The target was small ribosomal subunit protein uS8 from Prochlorococcus marinus.

Target sequence: MANHDPISDMLTRIRNASEKRHQTTRVPASRMSRSIAKVLQQEGFISEISEEGEGVRTHLVLELKYSGKHRHPTIRSMQRVSKPGLRIYKNTRALPKVLGGLGMAIISTSKGVMSDRDARKQGVGGEVLCYVY

Starting minibinder sequence: SELERQIELRRAALRSRGEGASEEEIFRAFVEEVAAVRRVARSGRLTEDEAWEVEISAFELFVELMIAASQ

All structures and binding outcomes described here were computed, with no experimental measurements behind them.

Trial 1 introduced I7R and F27E, and predicted binding moved upward relative to the starting design. Binder Phe27, in helix 2, had rested on target Leu99, whereas Glu27 only grazed target Pro96 and Lys97, and binder Phe30 lost contact with target Leu102. An acid near a lysine may have helped, but the contacts offered no clear explanation, and position 7 in helix 1 had no stable partner before or after. Both edits were kept, and this design became the reference.

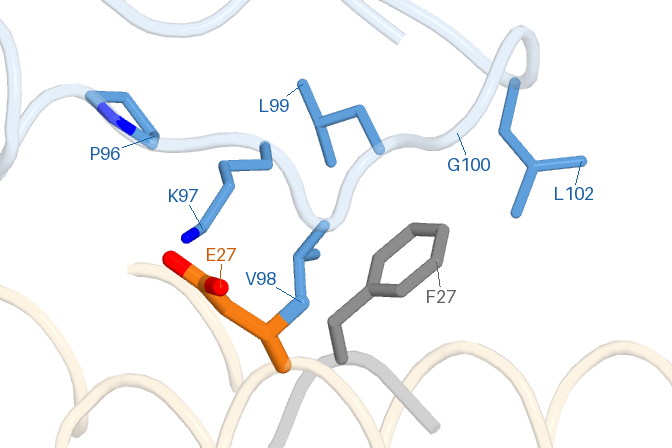
F27E near target Pro96, Lys97 and Leu99, with the old side chain gray, the new one orange and target residues blue. Dashes in these pictures mark polar contacts in a single prediction; the text counts only contacts that most of the models share.

In trial 2, with E55D and F59Y, modelled binding went down sharply. In binder helix 3, the shorter Asp55 kept the salt bridge to target Arg76 but lost the hydrogen bond and packing that Glu55 had made with target Tyr133. Binder Tyr59 gained a hydrogen bond to the backbone of target Val132 while giving up target Gln79. Either loss could have been responsible.

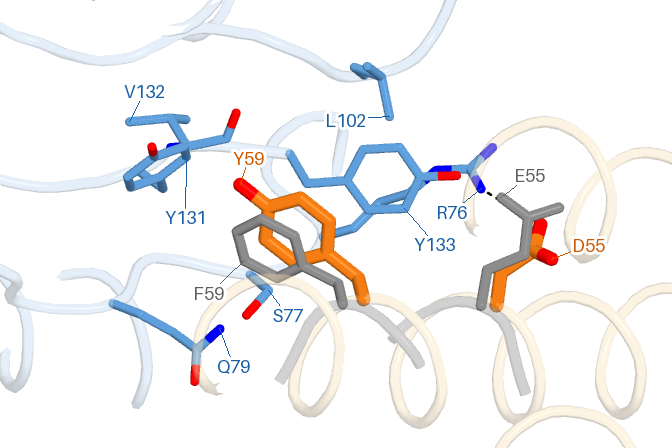
E55D and F59Y with target Arg76, Gln79, Val132 and Tyr133.

Following F30Y and E48Y in trial 3, predicted affinity decreased greatly against the reference. Binder Phe30 had lain against target Leu99 and Tyr133, while binder Glu48 had only brushed target His70 and His72. The variant could not be placed reliably, so a cost for burying the new hydroxyl at position 30 remained conjecture.

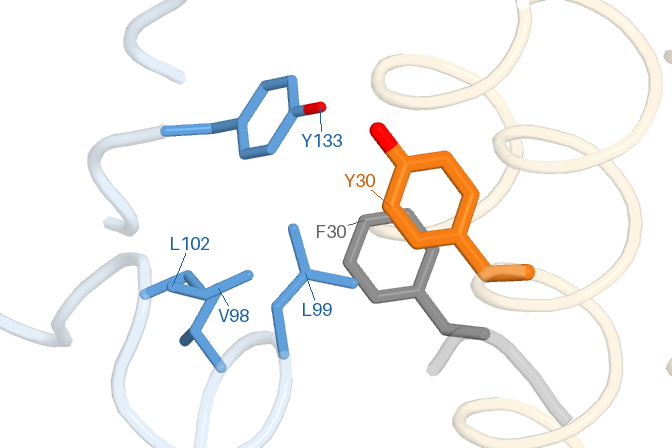
F30Y with target Leu99, Leu102 and Tyr133.

When S16A and W52Y were introduced in trial 4, the modelled complex was tighter. Binder Tyr52 preserved the tryptophan's packing against target His72, Pro73 and Arg76 and added a hydrogen bond to the backbone of that proline. Binder position 16 made no lasting contact in either form, although alanine may have stabilized helix 1. Their contributions were not separated, and both edits entered the reference.

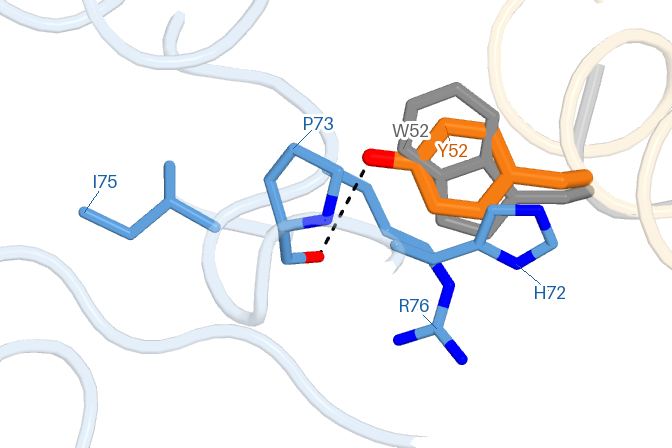
W52Y with target His72, Pro73 and Arg76.

Per the model, binding after E55P and F59L in trial 5 moved steeply downward. Binder Pro55 retained none of the glutamate's contacts with target Arg76 and Tyr133, and proline probably distorted helix 3. Binder Leu59 touched target Leu102 and Tyr133, abandoning Ser77, Gln79 and Tyr131. The binder also shifted on the target, and its helix 2 lost contacts at positions 27, 30 and 31.

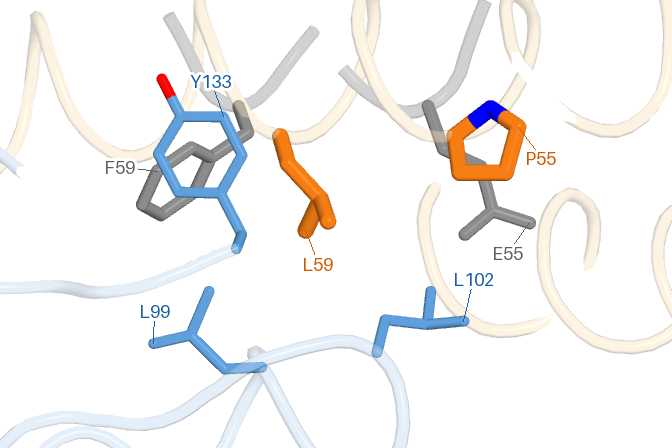
E55P and F59L near target Leu99, Leu102 and Tyr133, with the old binder overlaid on the new pose.

With R38E and Y52E in trial 6, predicted binding fell far below the reference. The charges looked favorable, since binder Arg38 had sat near the likewise positive target Arg76, and binder Glu52 now formed a salt bridge with that target arginine. However, position 52 lost its packing on target His72 and all contact with Pro73, and binder Met66 left target Tyr131. Charge pairing apparently did not repay the lost packing.

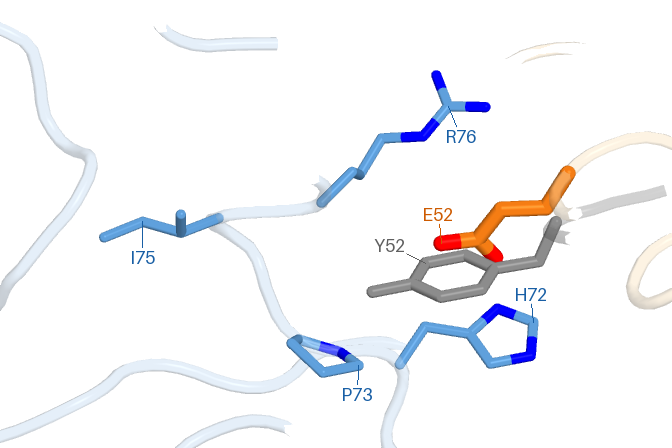
Y52E with target His72, Pro73 and Arg76.

Computed affinity following F30W and V34M in trial 7 decreased. Binder Trp30 reached the same target residues as phenylalanine, Leu99 and Tyr133. Binder Val34 had leaned on target Leu102, whereas Met34 merely skimmed target Tyr133. Larger side chains on this face of helix 2 seemed to fit less well.

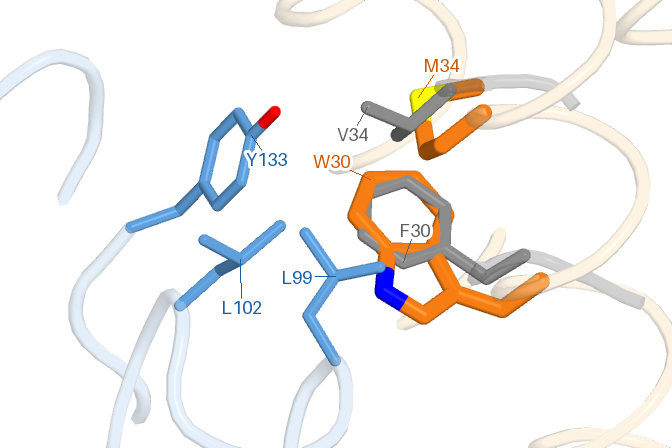
F30W and V34M with target Leu99, Leu102 and Tyr133.

When D49E and S70A were made in trial 8, the predicted complex was about as tight as before. Binder Glu49 hydrogen-bonded to target His70, where Asp49 had bonded to target His72. Binder Ala70 settled against target Ile88, which the serine had hardly reached. These modest exchanges appeared to be tolerated, but the reference was unchanged.

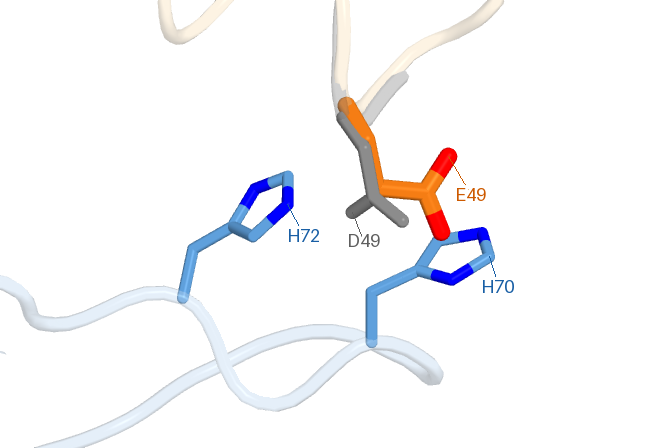
D49E with target His70 and His72.

After R38I and S70T in trial 9, modelled binding moved far downward. Replacing binder Arg38 removed a like charge near target Arg76, and binder Ser70 had made only glancing contact with target Ile88 and Lys90, so the old contacts did not explain the loss. No dependable pose emerged. Both new residues were beta-branched, which may have disfavored the helices.

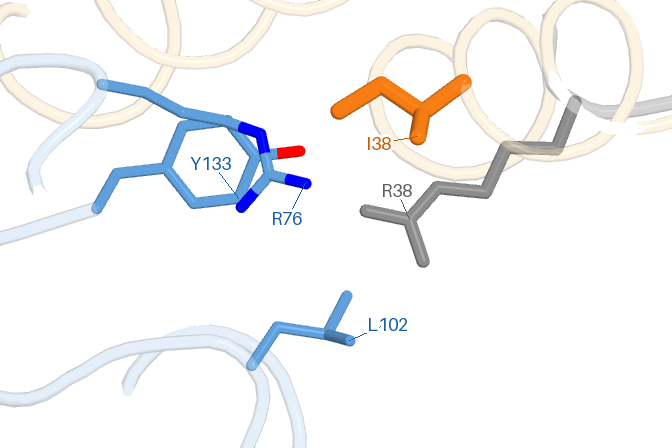
R38I overlaid on the reference pose, with target Arg76, Leu102 and Tyr133.

With F30W and E55Y in trial 10, expected binding went down heavily, and the binder's placement became uncertain. Tyrosine could not supply the charge that binder Glu55 had offered target Arg76, and it may have crowded target Tyr133. Binder Trp30 had allowed a defined pose in trial 7, which cast suspicion on Tyr55 or on the two bulky rings together.

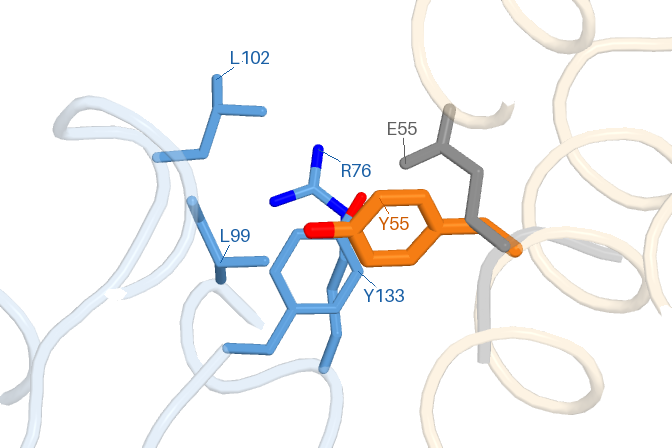
E55Y overlaid on the reference pose, with target Arg76 and Tyr133.

Predicted affinity following E55D and F62L in trial 11 decreased. Binder Asp55 still touched target Tyr133 but made neither the hydrogen bond to it nor the salt bridge to target Arg76. Binder Leu62 met target Leu99 more fully than phenylalanine had, while binder Val34 lost target Leu102. As in trial 2, aspartate seemed too short to preserve the bond to the tyrosine.

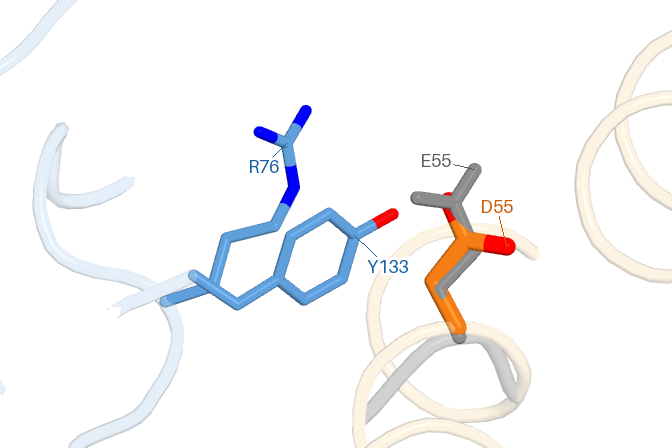
E55D with target Arg76 and Tyr133.

When E55L and I67E were introduced in trial 12, the computed complex was much weaker and had no trustworthy geometry. Leucine removed the carboxylate that binder Glu55 had presented to target Arg76 and Tyr133. Glutamate put a charge where binder Ile67 had met the nonpolar target Val81 and Ile88. Each edit plausibly mismatched its surroundings.

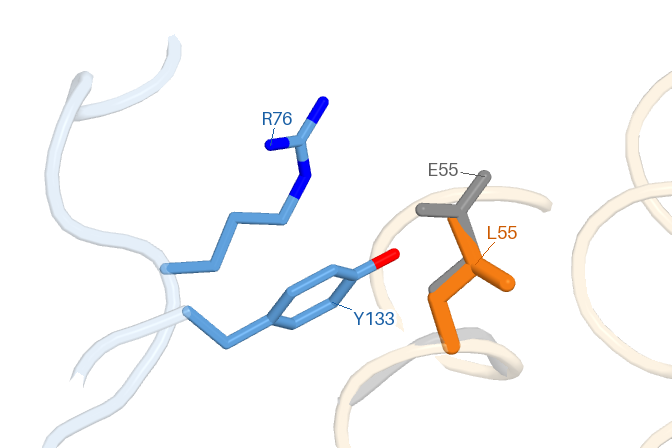
E55L overlaid on the reference pose, with target Arg76 and Tyr133.

Per the model, binding after F59L and F62H in trial 13 moved sharply downward. The ring of binder Phe59 had spanned target Ser77, Gln79, Tyr131 and Tyr133, and binder Phe62 had lightly touched target Val98 and Leu99. New contacts could not be assigned with confidence, but leucine probably covered less of the target strands, and histidine brought polarity to a nonpolar edge.

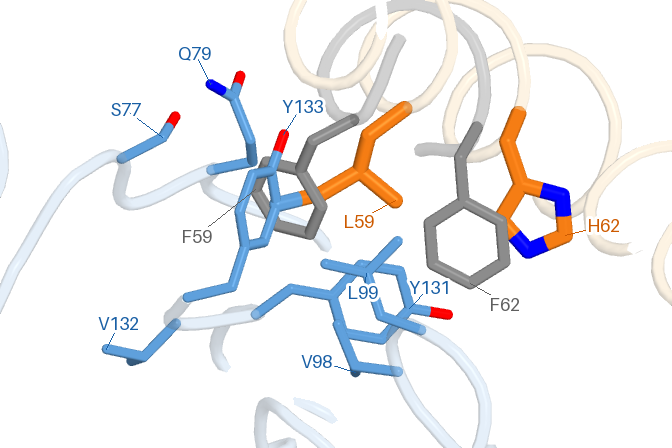
F59L and F62H with target Gln79, Leu99, Tyr131 and Tyr133.

With E23Y and F59V in trial 14, predicted binding dropped steeply, leaving no reliable pose. The first edit removed the acid through which binder Glu23 had paired with target Lys90. The second put a short, branched side chain where the ring had met target Tyr131 and Tyr133, probably leaving a gap.

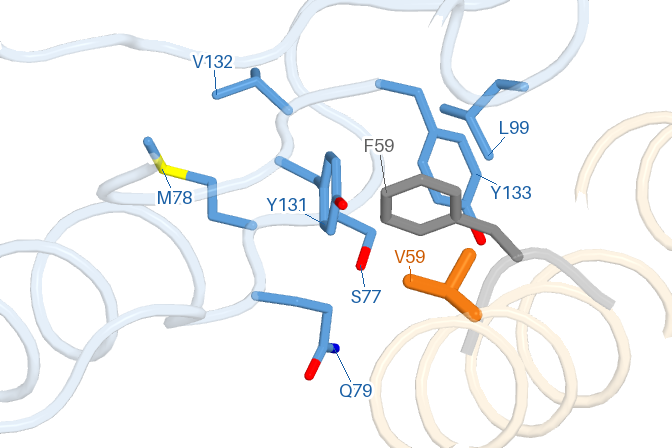
F59V with target Ser77, Gln79, Tyr131 and Tyr133.

Modelled affinity following E27V and Y52M in trial 15 increased. Binder Met52 kept the packing against target His72, Pro73 and Arg76 without the tyrosine's backbone hydrogen bond. Binder Val27 only grazed target Lys97, to whose backbone Glu27 had bonded. Elsewhere, binder Ile56 gained target Ser77 and binder Phe59 gained target Met78, while binder Phe30 lost target Leu99 and binder Glu55 lost its salt bridge. Flexible methionine may have let helix 3 seat more closely, although neither edit was tested alone. Both were carried into the reference.

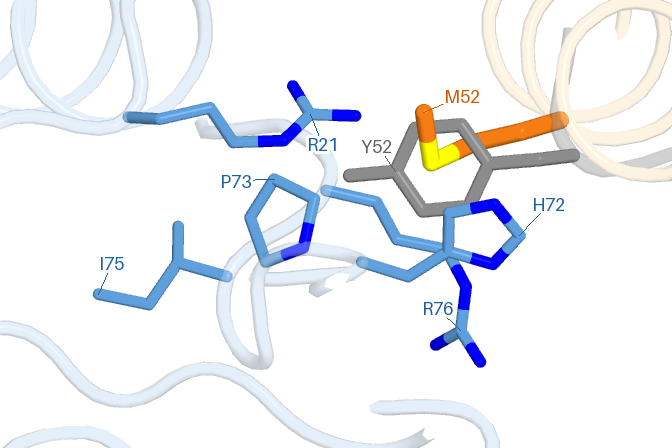
Y52M with target Arg21, His72, Pro73 and Arg76.

When F59M and I67Y were made in trial 16, the predicted complex was far weaker, with its arrangement unresolved. Methionine, though hydrophobic, lacked the flat face that binder Phe59 had laid across target Ser77 to Gln79 and Tyr131 to Tyr133. Tyrosine may also have been too large where binder Ile67 had touched target Val81.

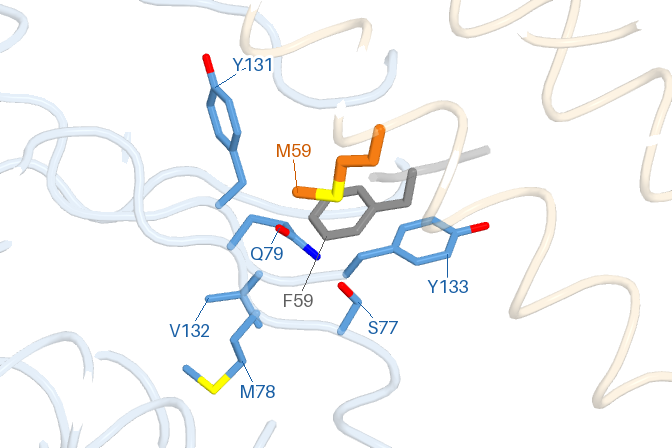
F59M with target Ser77, Met78, Gln79, Tyr131 and Tyr133.

After D49A and I56M in trial 17, computed binding moved strongly downward. Binder Asp49 had formed a salt bridge with target Arg21 and a hydrogen bond with target His72, and alanine replaced neither. Binder Met56 held target Arg76 but lost Ser77, and binder Phe59 withdrew from target Met78. Both the polar and the packing losses may have contributed.

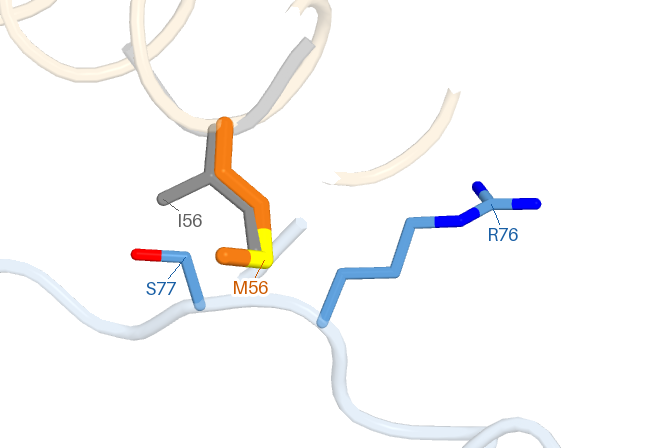
I56M with target Arg76 and Ser77.

With E48D and F59V in trial 18, expected binding went down greatly, and no convincing pose was found. Binder Glu48 had rested against target His72, which aspartate might not reach. Because F59V had also accompanied a large loss in trial 14, removal of the ring was the likelier cause.

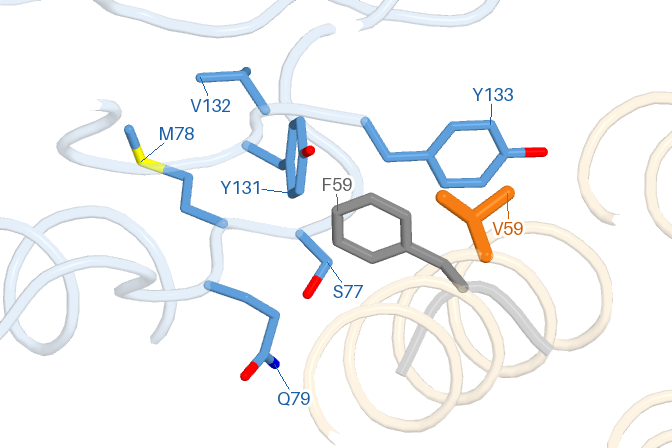
F59V overlaid on the reference pose, with target Met78, Gln79, Tyr131 and Tyr133.

Predicted affinity following M52R and E55R in trial 19 decreased severely. Binder Met52 had lain against target Arg76, and binder Glu55 had hydrogen-bonded to target Tyr133. The variant could not be positioned with confidence, but repulsion between the new arginines and target Arg76 was a reasonable inference.

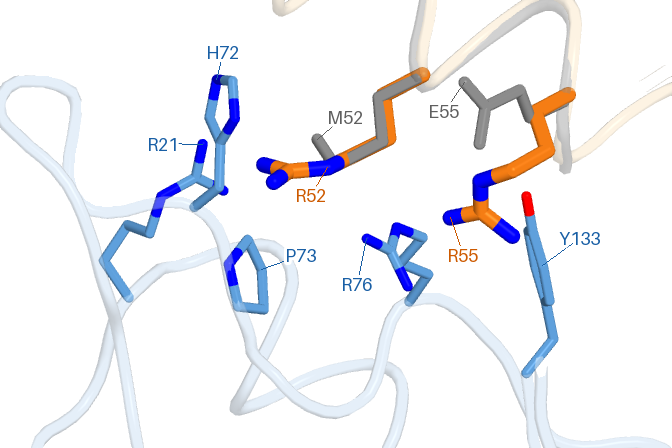
M52R and E55R overlaid on the reference pose, with target Arg21, His72, Arg76 and Tyr133.

The best design was that of trial 15. It differed from the start by I7R, S16A, F27V and W52M, and was predicted to bind far better, through a confidently modelled interface.

Final sequence: SELERQRELRRAALRARGEGASEEEIVRAFVEEVAAVRRVARSGRLTEDEAMEVEISAFELFVELMIAASQ

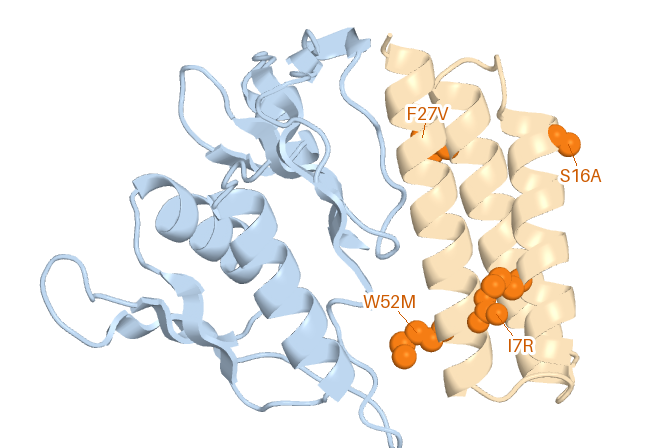
The final complex, with the target pale blue, the binder pale orange and side chains differing from the start as orange spheres.

Overall, the predictions favored a binder that laid helix 3 across the target strands, although paired edits left each positional preference an inference. The core was binder Phe59, against target Ser77 to Gln79 and Tyr131 to Tyr133, and binder Glu55, hydrogen-bonded to target Tyr133. Every variant that replaced either fared worse, whereas the salt bridge from Glu55 appeared dispensable. Binder position 52 favored an uncharged side chain, methionine or tyrosine, able to cover target His72, Pro73 and Arg76.

Around this core, the favored design kept binder Ile56, Val63, Met66 and Ile67 as nonpolar contacts along helix 3, with binder Phe30 on target Tyr133 and binder Val31 on target Leu99 and Leu102. Acids at binder positions 23 and 49 paired with target Lys90 and Arg21, respectively, and binder position 27 needed no aromatic ring. The predictions disfavored charge at binder positions 52 and 67, larger residues at 30, 34 and 67, and removal of those flanking acids. Neither variant that replaced binder Arg38 was favored, despite the like charge beside it.